The target was the HNH domain of the CRISPR-associated endonuclease Cas9 from Campylobacter jejuni.

Target sequence: NHSQRAKIEKEQNENYKAKKDAELECEKLGLKINSKNILKLRLFKEQKEFCAYSGEKIKISDLQDEKMLEIDHIYPYSRSFDDSYMNKVLVFTKQNQEKLNQTPFEAFGNDSAKWQKIEVLAKNLPTKKQKRILDKNYKDKEQKNFKDRNL

Starting binder: MEALMERARELAEEYKGTPLAKEIMEIGEIVKKEYVKWAEDEDDIKEAIGDLEDYVEDMVEEAAQ

Here is the predicted structure of the unmutated complex.
């Protein structure tokens, strides 16, 4: 319908502009212009230069180091098969190594101080990312998806 | 971008015989149009497919309300 089409076109146009800005930033920083680095810079700006799980500030030198940062699937790809932008955040490699094949709640929910920090950090993110990060019941949704996929 | 439209057709088939099938195909065309401008590798195509699926999920949830 017209309303859905207009919304999607607007969001995609905004994404296109963000991608072009990130491309320019890659050039300024001496980064190879490719989809991975462009995505890192898009996420970096969206997250206001903070790691999504630790809240630690991401420095320019961290972006230039291939080993310091990773793009994390909020719902792990092996369980969700979700490659959408709304399922991705930029984090320090150590955070992702602790999370592994878990959702943020599964990995960090037992540490109440860390979980409260993640909740605050999530407020800076688009609603769809916020919902994914704060989801405490992904296992229930995973079972439904698995069943539907098999049928 | 053939993979993107193939995925759109698969999703539309799940809703065959309803107005949603046509709307899913239209979403696929919009996503394809925007990503073709700068998509260079498999990671770009996978993101486009993910965005398509996310938009379709939103539309289906909205229709169920």
């Amino acid at each position: 319908n017209h309303s859905q089409r207009a919304k999607i076109e607007k969001e995609q146009n905004e994404n296109y502009k963000a991608k072009k800005d990130a491309e320019l930033e890659c050039e300024k920083l001496g980064l190879k212009i490719n989809s991975k680095n462009i995505l890192k810079l898009r996420l970096f700006k969206e997250q206001k230069e903070f790691c999504a799980y630790s809240g630690e500030k991401i420095k320019i030198s961290d972006l230039q180091d291939e080993k310091m940062l990773e793009i994390d699937h909020i719902y792990p790809y092996s369980r969700s098969f979700d490659d959408s932008y709304m399922n991705k955040v930029l984090v320090f490699t150590k955070q992702n190594q602790e999370k592994l094949n878990q959702t943020p709640f599964e990995a960090f929910g037992n540490d109440s101080a860390k979980w409260q920090k993640i909740e605050v950090l999530a407020k800076n993110l688009p609603t769809k990312k916020q919902k994914r990060i704060l989801d405490k019941n992904y296992k229930d949704k995973e079972q439904k998806n698995f069943k539907d996929r098999n049928l | 971008m053939e993979a993107l439209m193939e995925r759109a057709r698969e999703l539309a088939e799940e809703y065959k015989g309803t107005p949603l099938a046509k709307e899913i195909m239209e979403i696929g065309e919009i996503v394809k149009k925007e990503y073709v401008k700068w998509a260079e590798d498999e990671d770009d195509i996978k993101e486009a497919i993910g965005d398509l699926e996310d938009y379709v999920e939103d539309m289906v949830e909205e229709a169920a309300q």

Every structure and every effect on binding described here is a computer prediction, not a laboratory measurement.

The first candidate put serine in place of Asp54, on the binder's third helix, and was predicted to be tolerated without being an improvement. The aspartate had formed salt bridges with the target's Lys128 and Arg132, which serine hardly reached. New contacts elsewhere may have offset the loss. The starting design remained the running best.

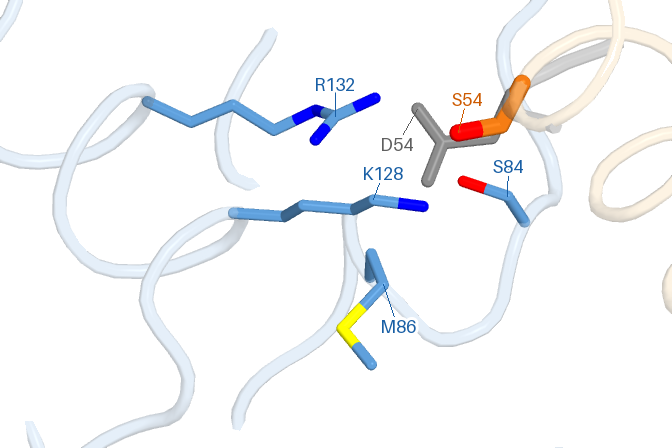
Serine (orange) in place of Asp54 (gray), with the target's Ser84, Met86, Lys128 and Arg132 in blue. The close-ups each come from a single predicted structure, whose polar contacts are dashed; the text goes by what most predictions agree on, which may be fewer bonds.

Next came tyrosine in place of Ile30, aspartate in place of Glu47, serine in place of Gly50 and tyrosine in place of Asp51, together predicted to destabilize the complex severely. Ile30 had rested against the target's Arg5, Ile8 and Glu9, Glu47 had paired with its Arg42, and Asp51 had hydrogen-bonded to its Tyr85 backbone. The altered binder could not be placed reliably, and no single change can be blamed.

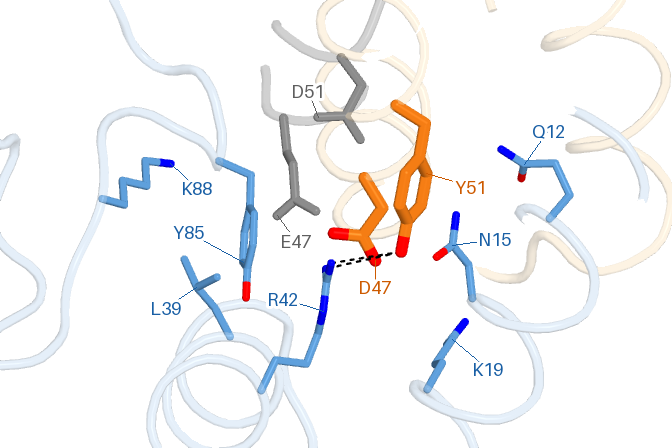
Tyrosine in place of Asp51 and aspartate in place of Glu47, with target residues including Arg42, Tyr85 and Lys88.

Histidine in place of Asp41, in the loop between the binder's second and third helices, was predicted to be neutral. A hydrogen bond to the target's Ser35 gave way to a glancing contact, suggesting that the bond was dispensable. The change was not kept.

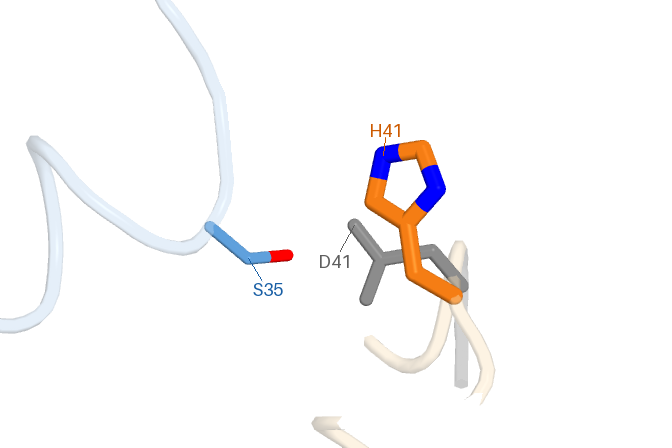
Histidine in place of Asp41, beside the target's Ser35.

Asparagine in place of Glu34, on the second helix, was predicted to stabilize the complex greatly. Glutamate had simply leaned on the target's Gln12, whereas asparagine kept that contact and added a hydrogen bond. A shorter, neutral amide that can both donate and accept hydrogen bonds probably suited the glutamine better. This became the running best.

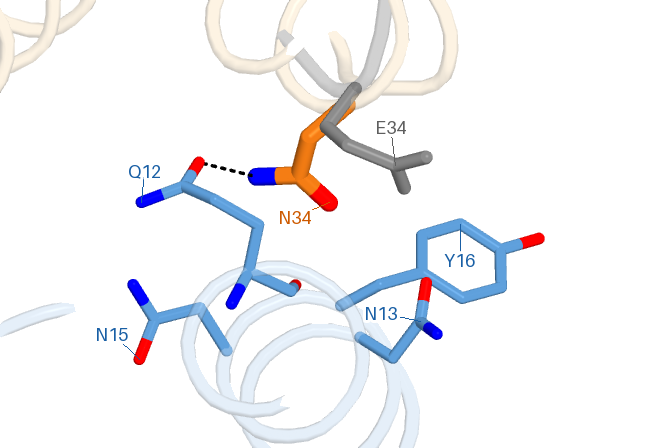
Asparagine in place of Glu34, with the target's Gln12, Asn13, Asn15 and Tyr16.

Leucine in place of Asp44, early in the third helix, was predicted to be advantageous. Aspartate had only grazed the target's Ser35, while leucine settled against it. The binder's Trp38 also gained contacts with the target's Lys20 and Glu23, so the benefit may have come from a closer fit around the whole loop. Leu44 was carried forward alongside Asn34.

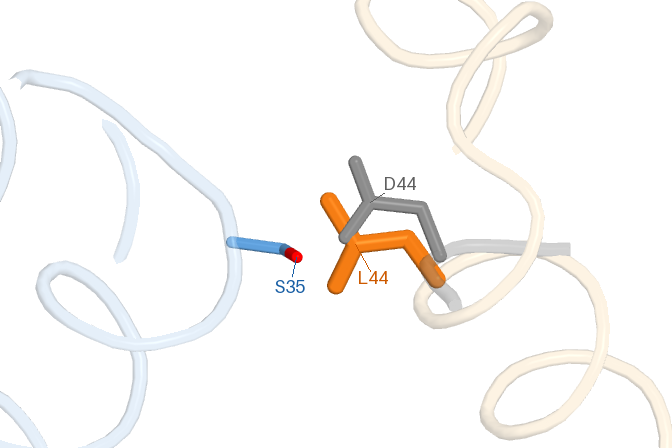
Leucine in place of Asp44, next to the target's Ser35.

The next candidate combined arginine in place of Lys37, aspartate in place of Leu44, methionine in place of Glu47 and leucine in place of Met59. It was predicted to leave stability about the same and was set aside. Arg37 exchanged a salt bridge to the target's Glu23 for contacts with its Asn13 and Tyr16. Met47 gave up salt bridges to the target's Arg42 and Lys88 but nestled among its Leu39, Ser84, Tyr85 and Lys88. Asp44 hydrogen-bonded to the target's Ser35, and position 59 stayed at the fringe. Gains and losses may have cancelled.

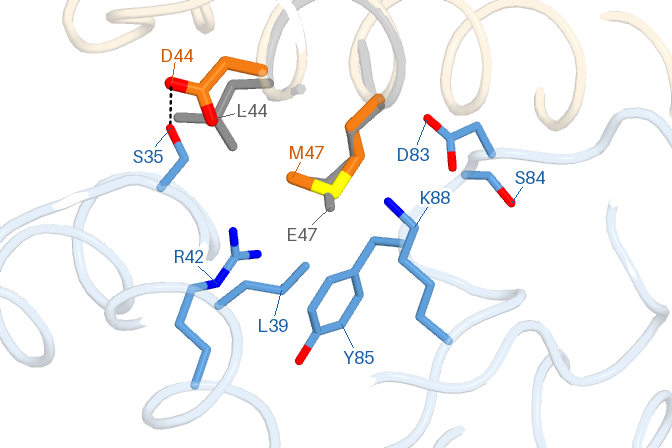
Methionine in place of Glu47 and aspartate in place of Leu44, with target residues including Ser35, Leu39, Tyr85 and Lys88.

With glutamine in place of Asp58, on the third helix, predicted stability hardly moved, and the running best stood. A salt bridge to the target's Lys128 became a hydrogen bond, so a neutral polar partner appeared to suffice there.

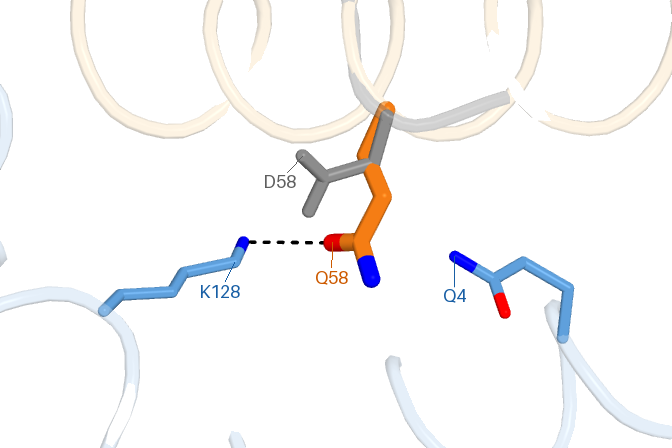
Glutamine in place of Asp58, with the target's Gln4 and Lys128.

Phenylalanine in place of Asp54 was predicted to be damaging. The ring lay against the target's Met86, Lys128 and Arg132, but the salt bridges were gone. Serine had lost those bridges harmlessly in the starting design, so the likelier problem was a bulky, nonpolar group among charged side chains.

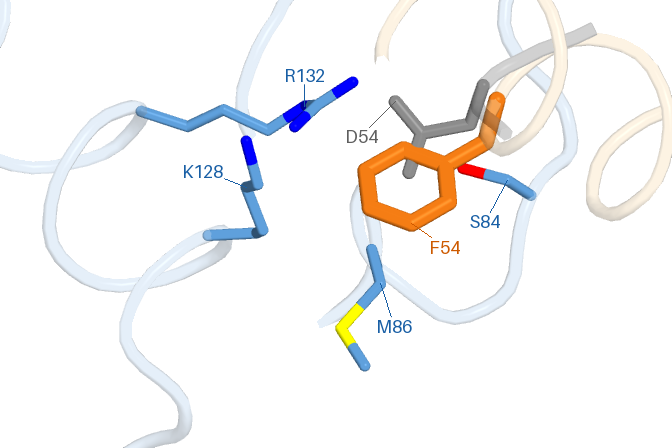
Phenylalanine in place of Asp54, with the target's Ser84, Met86, Lys128 and Arg132.

Tyrosine in place of Ile27, tryptophan in place of Asp51, histidine in place of Tyr55 and glutamate in place of Met59 were jointly predicted to be highly damaging. Ile27 and Tyr55 had both covered the target's Ile8, and Tyr55 had hydrogen-bonded to its Glu11 and Gln12. No trustworthy arrangement of the complex emerged, leaving the cause open, although this was the second such result with a large ring replacing Asp51.

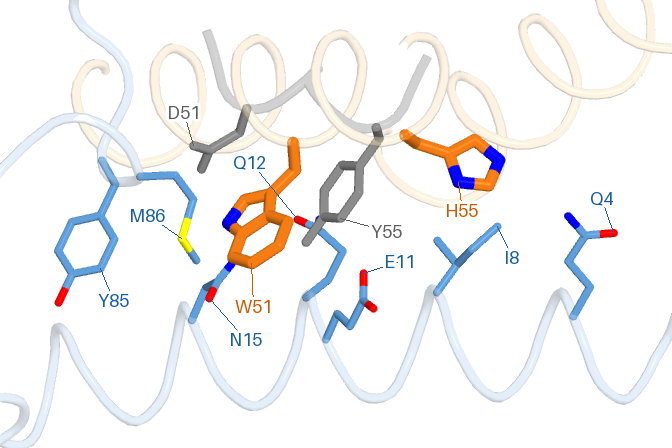
Tryptophan in place of Asp51 and histidine in place of Tyr55, with target residues including Ile8, Glu11, Gln12 and Tyr85.

Alanine in place of Arg7, on the first helix, was predicted to be tolerated but offered no advantage and was not kept. Neither side chain made lasting contact with the target, which probably explains the indifference.

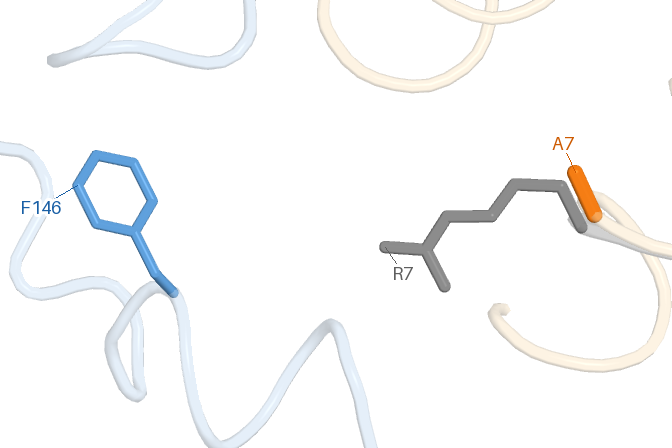
Alanine in place of Arg7, with the target's Phe146.

Another candidate carried tyrosine in place of Lys32, arginine in place of Lys37, methionine in place of Glu47 and leucine in place of Met59. The set was predicted to be neutral, leaving the running best unchanged. Position 32 stayed out of the interface. Arg37 preserved the salt bridge to the target's Glu23 and lay along its Tyr16 and Lys20, Met47 found the same niche as before, and Leu59 met the target's Gln4. More packing evidently did not guarantee a gain.

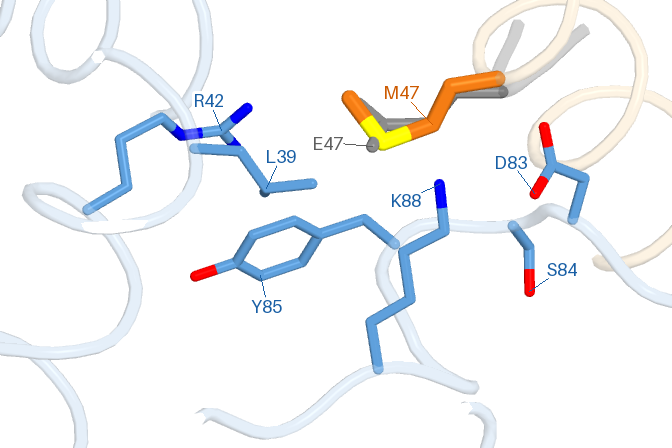
Methionine in place of Glu47, with target residues including Leu39, Ser84, Tyr85 and Lys88.

Tyrosine in place of Glu29, glutamate in place of Ile30, tyrosine in place of Trp38 and glutamate in place of Tyr55 were predicted to destabilize the complex sharply. Glu30 sat near the target's Glu9, and Glu55 near its Glu11, so repulsion plausibly contributed, despite a salt bridge from Glu55 to the target's Lys128. Tyr38 kept a hydrogen bond to the target's Glu23 but lost the tryptophan's broad contact with its Tyr16, Lys19 and Lys20. Tyr29 stayed clear of the target. The individual costs could not be separated.

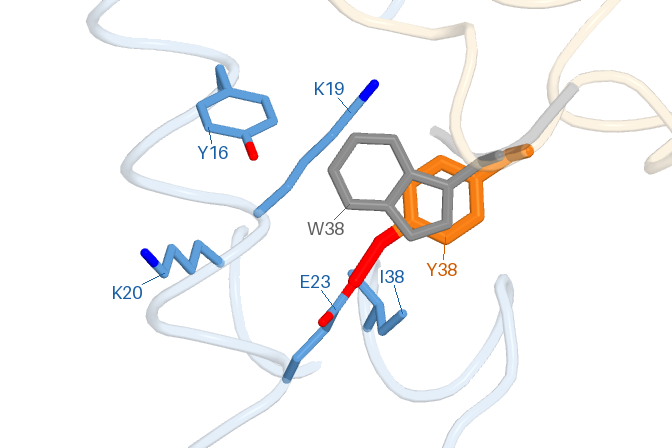
Tyrosine in place of Trp38, with the target's Tyr16, Lys19, Lys20, Glu23 and Ile38.

Leucine in place of Glu26, methionine in place of Glu47, lysine in place of Glu57 and leucine in place of Met59 were predicted to stabilize the complex, and all were carried forward. Leu26 traded a salt bridge with the target's Arg5 for packing, while the binder's own Glu23 took over the pairing. Met47 returned to its niche, Leu59 rested on the target's Gln4, and Lys57 gave up a salt bridge to its Lys141. Met47 and Leu59 had already appeared in neutral candidates, so the contacts did not single out a cause.

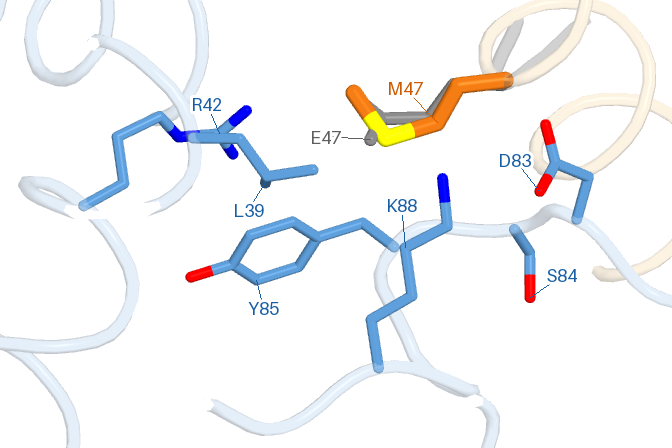
Methionine in place of Glu47, with target residues including Leu39, Arg42, Tyr85 and Lys88.

Putting glutamate back in place of Leu26 was predicted to make little difference, and leucine stayed. Glu26 recovered its salt bridge with the target's Arg5 as the binder's Glu23 lost its own. This suggests that Leu26 was not essential to the preceding gain.

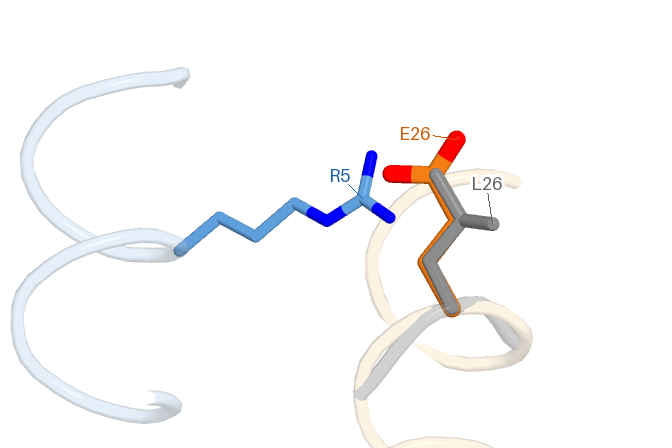
Glutamate in place of Leu26, beside the target's Arg5.

Leucine in place of Ile30, on the second helix, was predicted to be tolerated, with no gain to displace the running best. Isoleucine had touched the target's Arg5, Glu9 and Gln12, while leucine retained only Glu9. A similarly sized hydrophobic side chain was apparently enough.

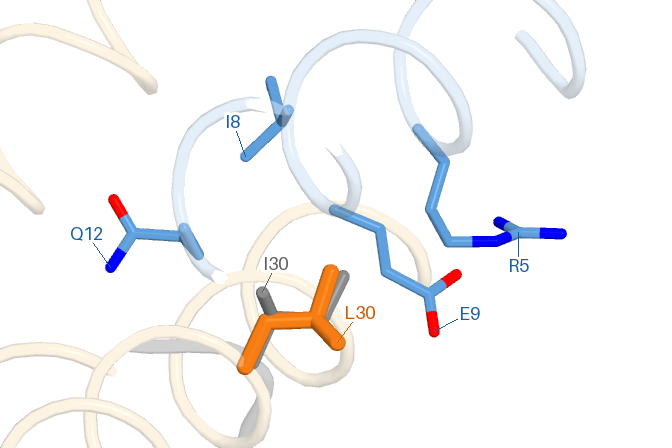
Leucine in place of Ile30, with the target's Arg5, Ile8, Glu9 and Gln12.

The best design overall carried Leu26, Asn34, Leu44, Met47, Lys57 and Leu59, and was predicted to form a far more stable complex than the starting binder.

Final binder: MEALMERARELAEEYKGTPLAKEIMLIGEIVKKNYVKWAEDEDLIKMAIGDLEDYVKDLVEEAAQ

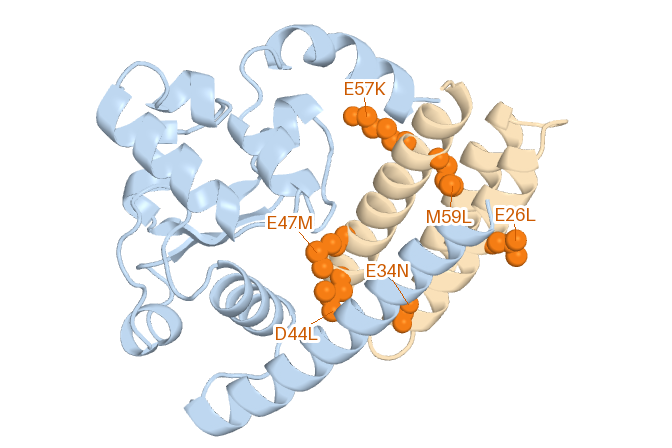
The whole final complex, with the target pale blue, the binder pale orange and the changed side chains as orange spheres.

Against this target, the predictions most clearly favored a short, neutral amide at binder position 34, facing the target's Gln12, and leucine at 44, against its Ser35. Each helped as a lone change. Leu26, Met47, Lys57 and Leu59 were favored only as a group, and glutamate served about as well at 26.

The favored designs also kept aliphatic side chains at 27 and 30 along the target's first helix, tyrosine at 55 over its Ile8, Glu11 and Gln12, tryptophan at 38 across its Tyr16, Lys19, Lys20 and Glu23, and aspartate at 51 on its Tyr85 backbone. Their importance is an inference from contacts and from candidates with several changes.

Facing the target's Lys128 and Arg132, the predictions accepted acidic or neutral polar side chains at binder positions 54 and 58, but disfavored phenylalanine at 54. With less certainty, they also argued against large rings at 51 and against acids at 30 and 55, next to the target's Glu9 and Glu11.